The starting design is a 68-residue minibinder against a molybdenum cofactor carrier. It lays its second strand alongside a target strand, with its first strand and first helix reaching the neighbouring target helices. All structures and binding changes here are computational predictions, not observations.

Target sequence: MAVIKIISGGQTGIDQLALKVARELGIETGGVTPKGFLTEDGPAPWLADYGLIDDSSPNYPPRTRRNVVDSDATVWFGSTDSSGFKLTKNCCVSAKKPFVANPNAIELENWIKNFQVNVLNVAGNRASKLSSVGKYQAQNALTLALIN

Starting design: QELDEADFEFVLQKESGAEIWFATREDALDYRRKAKRRGDNGIVAAYALPHKELLSGPVVYFDAALDQ

Here is the predicted structure of the unmutated complex.
């Protein structure tokens, strides 16, 4: 089985990177943002063109939980000592959904196959917390795992 | 002592630095067994973490997961 849909929360950084990688590979995109398509950089209504919808709440936790529940599994890229990581991890563990942090391409591919993931939720650091190296590593892992 | 799902979360750590998280011990052990069968020898640690909301205790390694 292969990933047929990538969803994210629409935040700057990893969330938006995942949408762009998926689009380039011809993979359907979606997900839920806070009310108003909010990001670190303000409203991003262009996210609707990637199939994202906004939540009724302006807060992060409700839409993070929705994206976890609406996916088969969640991957995280970035620092594991942030409040965003803790929230995402807790949602996944509570929902009994697979969760992996910082996989390389081979690890991500194997994990996707192991759990037969069709809808993948991608989360991670927002742009203001994301290094150039971290961004490249996430892009490489996603691109290579999703091609295979 | 048995590890309880209500008190702990389970992690497999890869040599690469990747972390695979599970709600149950059984799921972590099952994943490791499957990885071993496909020739993936990169899992270097298996441990349980207390739920931070209830506990601040030390990380507990479950060595039995490494012997499978």
């Amino acid at each position: 089985m292969a990933v047929i849909k990538i969803i994210s929360g629409g935040q700057t950084g990893i969330d938006q990177l995942a949408l762009k990688v998926a689009r380039e590979l011809g993979i359907e995109t979606g997900g839920v943002t806070p009310k108003g398509f909010l990001t670190e950089d303000g409203p991003a209504p262009w996210l609707a063109d990637y199939g994202l919808i906004d939540d009724s709440s302006p807060n992060y936790p409700p839409r993070t939980r929705r994206n976890v529940v609406d996916s088969d599994a969640t991957v995280w890229f970035g620092s594991t000592d942030s409040s965003g990581f803790k929230l995402t991890k807790n949602c996944c563990v509570s929902a009994k959904k697979p969760f992996v942090a910082n996989p390389n391409a081979i690890e991500l591919e194997n994990w996707i196959k192991n759990f037969q993931v069709n809808v993948l939720n991608v989360a991670g650091n927002r742009a203001s917390k994301l290094s150039s190296v971290g961004k490249y590593q996430a892009q490489n892992a996603l691109t290579l795992a999703l091609i295979n | 002592q048995e590890l309880d799902e209500a008190d702990f979360e389970f992690v497999l750590q890869k040599e690469s630095g990747a972390e695979i998280w599970f709600a149950t011990r059984e799921d972590a052990l099952d994943y490791r067994r499957k990885a071993k069968r496909r020739g993936d020898n990169g899992i270097v640690a298996a441990y349980a973490l207390p739920h931070k909301e209830l506990l601040s205790g030390p990380v507990v390694y479950f060595d039995a997961a490494l012997d499978q």

In the binder's second strand, Glu19 and Trp21 form backbone hydrogen bonds with target Ala101 and Phe99, respectively, and Trp21 packs against Phe85, Lys89 and Phe99. In its first strand, Glu9 makes a salt bridge with target Lys89, and Lys14 with target Glu107, which also hydrogen-bonds to binder Ser16. From the binder's helix, Tyr31 rests on target Trp111, Asn114 and Phe115, and Arg38 on Asn110.

Each trial makes replacements in the binder of the running best, initially this design.

## Trial 1: positions 18 and 38

What do Ala18Ile and Arg38Ile do together?

Result: The variant ranks far lower, with no reliable pose. Ala18, in the second strand, only grazes target Ala101, Asn102, Pro103 and Glu107, and branched isoleucine may not fit there. Losing the long Arg38 side chain against target Asn110 could also matter.

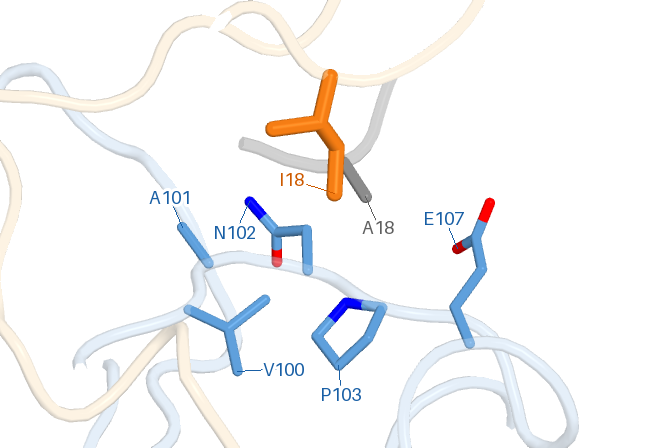
Ala18Ile laid onto the earlier pose near target Ala101, Pro103 and Glu107, with the old side chain gray, the new one orange and target residues blue. Only one of the repeated predictions is pictured each time, with dashes for its possible hydrogen bonds; only those that persist from model to model count as bonds in the text.

## Trial 2: positions 9 and 31

How does the design fare with Glu9Ile and Tyr31Thr?

Result: It ranks much worse and cannot be placed confidently. Isoleucine has no charge to pair with target Lys89, and threonine lacks the ring that lay against target Trp111 and Phe115. Either loss could be responsible.

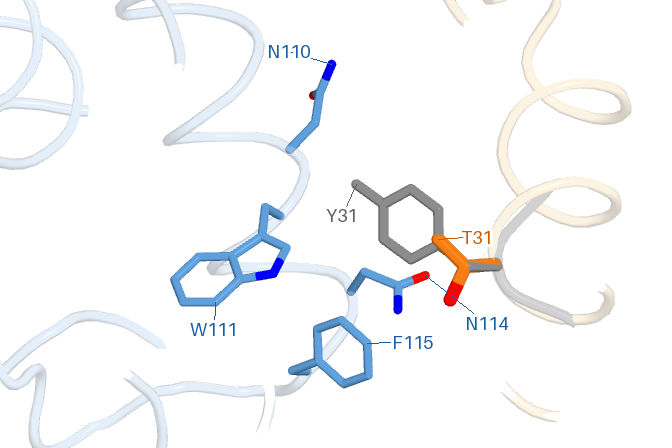
Tyr31Thr laid onto the earlier pose beside target Trp111, Asn114 and Phe115.

## Trial 3: positions 18, 22 and 52

What follows from Ala18Leu, Phe22Leu and Lys52Leu?

Result: Predicted affinity falls sharply, and the pose is uncertain. Phe22, in the second strand, only brushes target Phe115, and loop residue Lys52 has no steady contact. Crowding at position 18 is plausible, though removing the ring at 22 might also disturb the binder's fold.

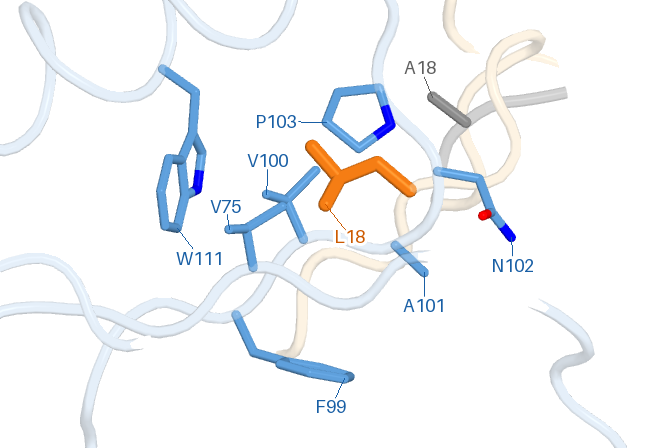
Ala18Leu laid onto the earlier pose near target Val100, Pro103 and Trp111.

## Trial 4: positions 9, 14 and 19

What happens with Glu9Asp, Lys14Arg and Glu19Asp?

Result: The modelled interaction gets much weaker, with no dependable pose. Every charge is preserved, but geometry changes. The shorter Asp9 may struggle to reach target Lys89, and aspartate, a poor strand former, may unsettle the pairing of position 19 with target Ala101.

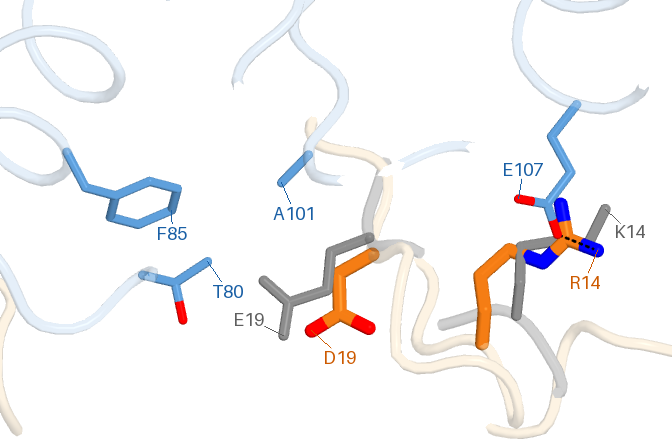
Glu19Asp and Lys14Arg with target Phe85, Ala101 and Glu107.

## Trial 5: positions 18 and 23

How do Ala18Val and Ala23Glu affect the design?

Result: It drops far down the ranking, and its placement is unresolved. Both alanines touch the target lightly, with loop residue Ala23 beside target Val93 and Lys96. Glutamate might seem a match for that lysine, but either site may lack room for a larger side chain.

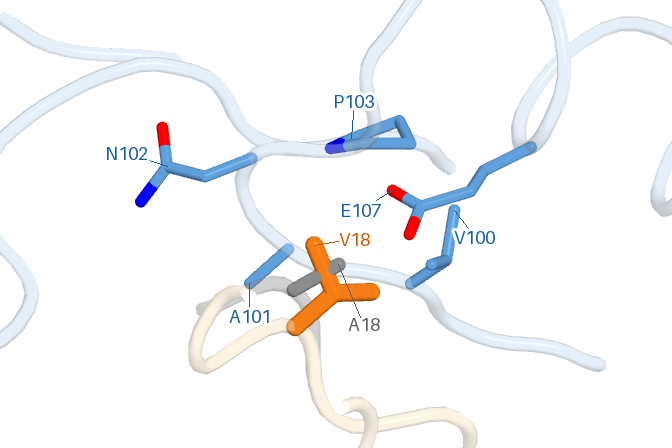
Ala18Val near target Ala101, Pro103 and Glu107.

## Trial 6: positions 18, 19 and 38

What is the effect of Ala18Arg, Glu19Tyr and Arg38Gln?

Result: Predicted affinity falls steeply, and no trustworthy pose emerges. Arginine could in principle pair with target Glu107, but it and the tyrosine add bulk where the strands meet. Glutamine also shortens the side chain that rested on target Asn110, so the cause is unclear.

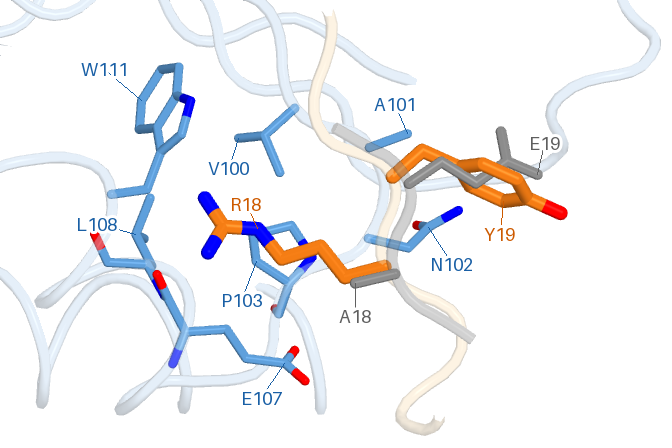
Glu19Tyr and Ala18Arg laid onto the earlier pose near target Ala101, Glu107 and Trp111.

## Trial 7: positions 5 and 31

Where do Glu5Leu and Tyr31Leu leave the design?

Result: It ranks far lower, without a credible pose. Glu5 sits in a loop with no steady target contact, making Tyr31Leu the likelier cause. Leucine is hydrophobic, but may not substitute for a flat ring against target Trp111, Asn114 and Phe115.

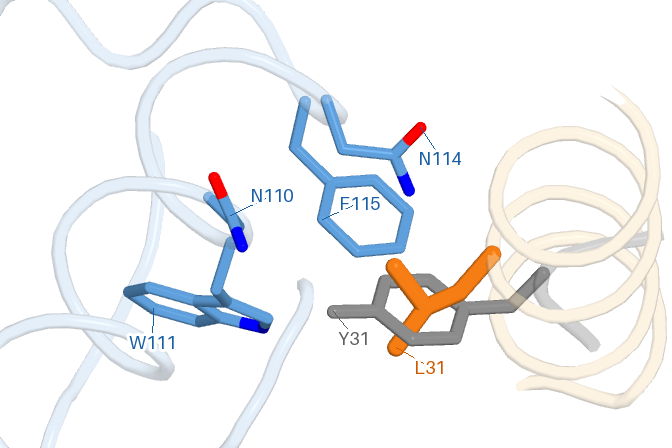
Tyr31Leu beside target Trp111, Asn114 and Phe115.

## Trial 8: positions 31 and 52

What comes of Tyr31Ser with Lys52Arg?

Result: The modelled interaction weakens greatly, and the binder's position is uncertain. Lys52Arg is a mild change at a residue without steady contacts. Serine keeps a hydroxyl but loses the ring, again suggesting that the target's aromatic patch needs a broad partner.

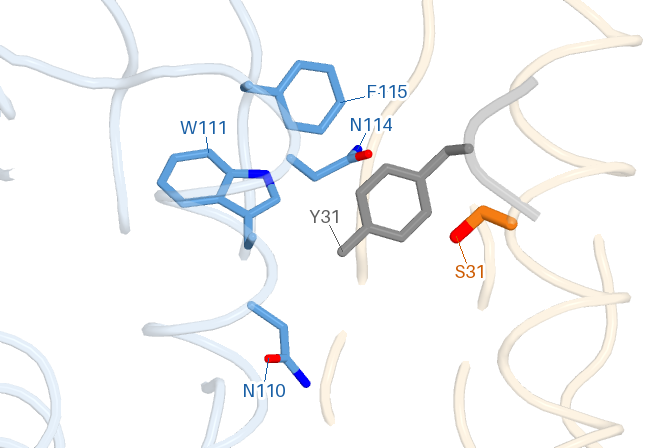
Tyr31Ser beside target Trp111, Asn114 and Phe115.

## Trial 9: positions 9, 14 and 19

How do Glu9Phe, Lys14Arg and Glu19Phe fare together?

Result: The variant ranks far worse, with no convincing pose. Phenylalanine at 9 cannot form the salt bridge to target Lys89. Position 19 bonds through its backbone, which phenylalanine could still do, but the ring may alter how the strands meet.

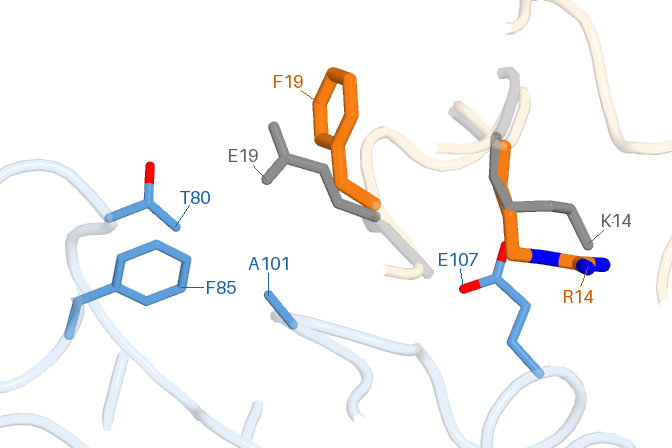
Glu19Phe and Lys14Arg laid onto the earlier pose near target Phe85, Ala101 and Glu107.

## Trial 10: positions 14 and 51

What do Lys14Arg and His51Arg do?

Result: The design ranks higher and becomes the running best. Arg14 keeps the packing and salt bridge with target Glu107, which its broad charged tip may suit. Loop residue Arg51 grazes target Val93, where histidine had no steady contact. Binder Phe22 now packs against target Phe115, and Ala23 against Lys96.

Neither replacement can be credited alone, but Arg14 is evidently tolerated, pointing to positions 9 and 19 in trials 4 and 9.

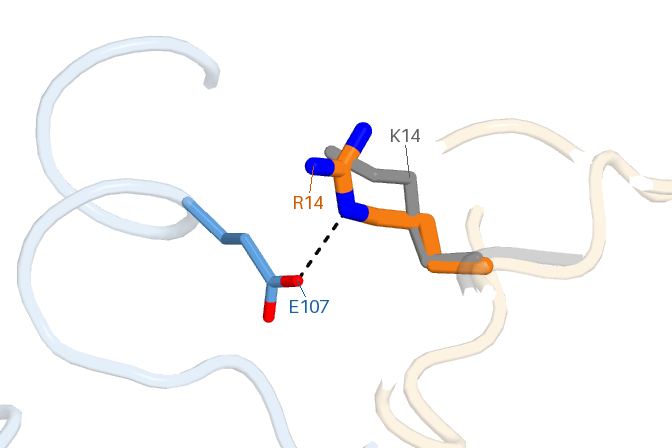
Lys14Arg beside target Glu107.

## Trial 11: positions 19 and 23

What happens with Glu19Asp and Ala23Leu?

Result: Predicted affinity falls a long way, leaving no reliable pose. Aspartate may again disfavor the strand pairing at target Ala101. Ala23 already sits against target Lys96, so leucine could be too large.

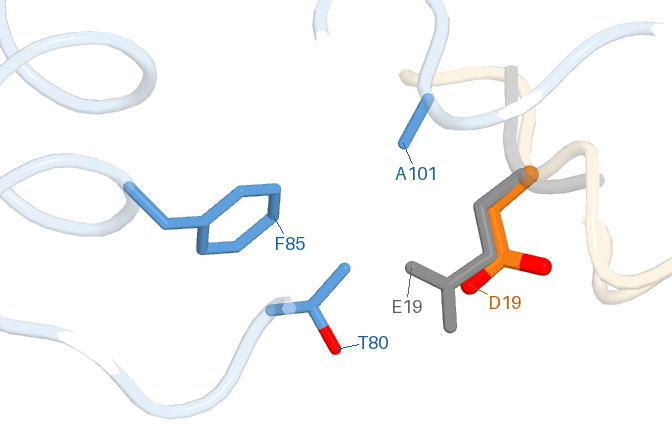
Glu19Asp near target Thr80, Phe85 and Ala101.

## Trial 12: positions 29, 54 and 61

How does the design respond to Leu29Lys, Leu54Phe and Tyr61Pro?

Result: The modelled interaction gets stronger, and all three replacements carry forward. Neither helix position 29 nor loop positions 54 and 61 touch the target steadily, before or after. Binder Ala23 gains packing on target Val93, while Phe22 loses its packing on Phe115. The contacts do not explain the gain, which may arise within the binder's fold.

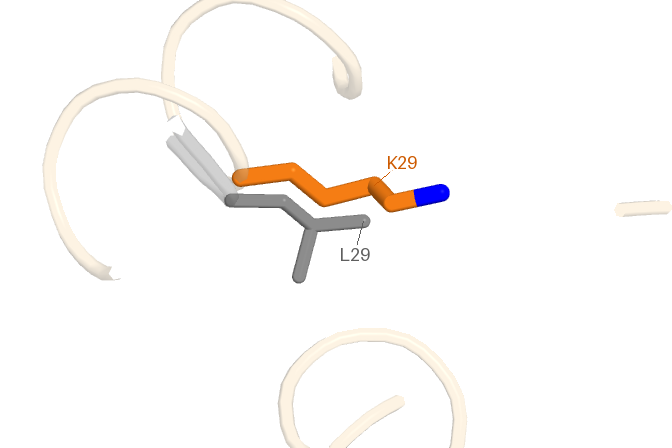
Leu29Lys, with no target residue close enough to draw.

## Trial 13: positions 13 and 52

What follows from Gln13Leu and Lys52Asp?

Result: This variant ranks better and takes over as the running best. Neither position makes steady target contact in either form, so any explanation is tentative. Leucine may stabilize the first strand, while a negative charge at 52 may suit nearby target Lys86 and Lys89.

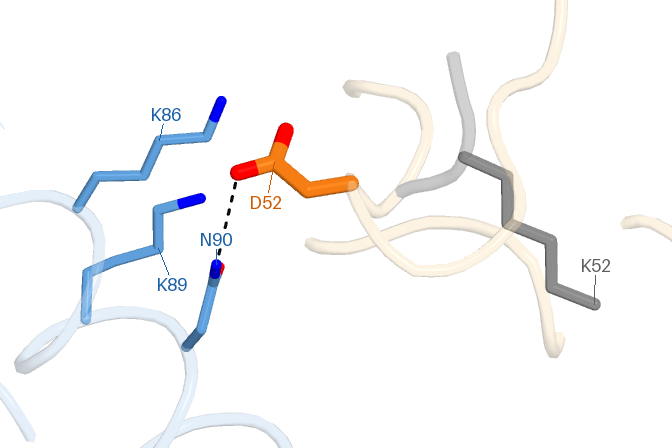
Lys52Asp near target Lys86, Lys89 and Asn90.

## Trial 14: positions 19 and 52

What is the effect of Glu19Phe and Asp52Thr?

Result: Predicted affinity falls markedly. Phe19 keeps the backbone bond to target Ala101 and adds packing on Phe85, Phe99 and Ala101. The pose shifts, bringing binder Ile20 against target Val100 and Trp21 against Val93 and Lys96.

However, binder Glu9 loses its salt bridge with Lys89 and its packing on Lys89 and Val93. The new hydrophobic contacts apparently do not compensate. Thr52 still has no steady contact, but its lost charge could contribute.

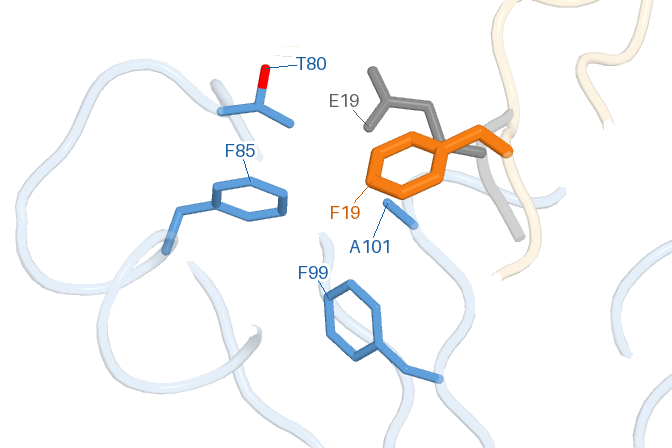
Glu19Phe beside target Phe85, Phe99 and Ala101.

## Trial 15: positions 9 and 31

Where do Glu9Gln and Tyr31Ala leave the design?

Result: It ranks much lower and cannot be positioned with confidence. Glutamine keeps glutamate's length but not the charge that paired with target Lys89. Alanine removes the ring facing target Trp111 and Phe115, and the two effects cannot be separated.

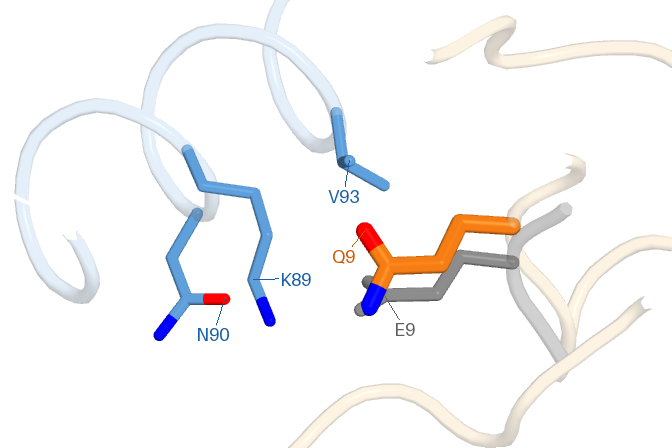
Glu9Gln near target Lys89, Asn90 and Val93.

## Trial 16: positions 18 and 22

What comes of Ala18Gln with Phe22Asn?

Result: The modelled interaction becomes far weaker, and the pose is in doubt. Every larger residue tried at 18, polar or hydrophobic, has accompanied a steep fall, suggesting limited space near target Pro103, although none was tried alone. Asparagine also removes the ring that brushed target Phe115.

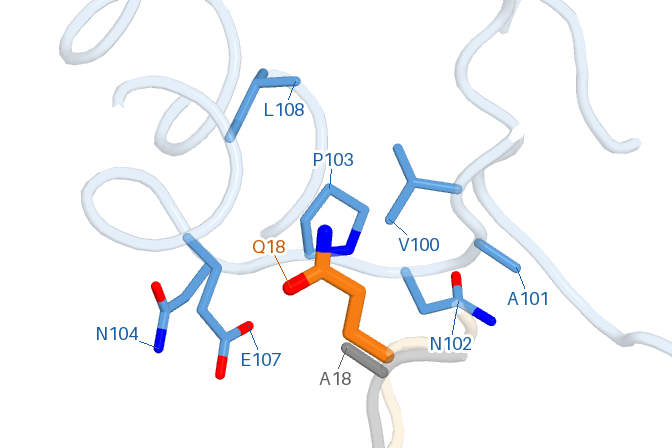
Ala18Gln laid onto the earlier pose near target Ala101, Pro103 and Glu107.

## Trial 17: positions 34 and 53

How do Lys34Arg and Glu53Lys affect the design?

Result: The ranking is essentially unchanged, and the running best stays. The pose shifts, but helix position 34 still only grazes target Asn114, and loop position 53 still has no steady contact. These peripheral sites appear tolerant.

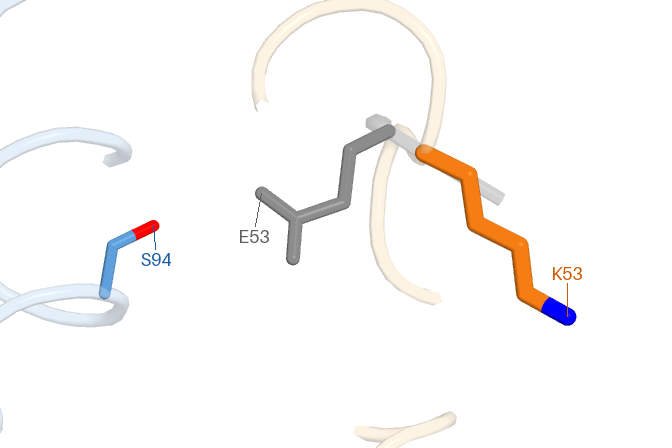
Glu53Lys near target Ser94.

## The final design

The overall best comes from trial 13 and ranks far higher than the start, with a confidently predicted interface. It carries Gln13Leu, Lys14Arg, Leu29Lys, His51Arg, Lys52Asp, Leu54Phe and Tyr61Pro. The original interface persists, with added packing of binder Glu9, Ala23 and Arg51 on target Val93, and of Ala23 on Lys96.

Final design: QELDEADFEFVLLRESGAEIWFATREDAKDYRRKAKRRGDNGIVAAYALPRDEFLSGPVVPFDAALDQ

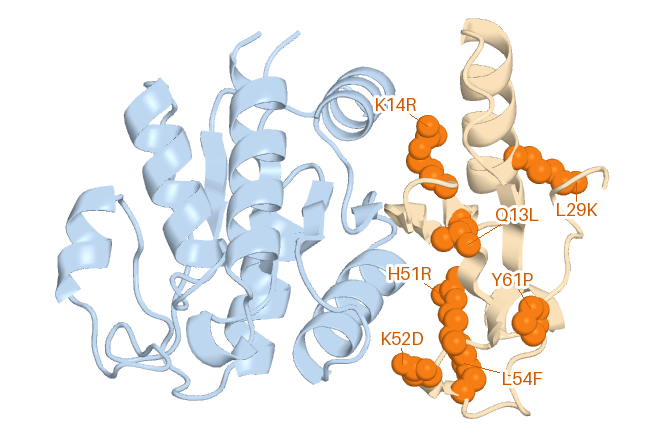
The final complex, with the target pale blue, the binder pale orange and side chains that differ from the start as orange spheres.

## What this target wants

The predictions favor a binder strand that pairs with target Phe99 and Ala101 through positions 21 and 19. Trp21, never varied, supplies a large ring against target Phe85, Lys89 and Phe99, while Tyr31 supplies another against Trp111 and Phe115.

Around these, they favor complementary charges: glutamate at 9 for target Lys89, and arginine or lysine at 14 for Glu107, supported by Ser16. The best design also keeps long arginines at 38 and 51, against target Asn110 and Val93.

The models argue against enlarging Ala18 or Ala23, removing the rings at 22 or 31, shortening or neutralizing Glu9, and putting aspartate or an aromatic residue at 19. Because replacements always came in groups, these preferences are inferences. Predicted gains came from preserving the central contacts while changing the rim and positions outside the interface.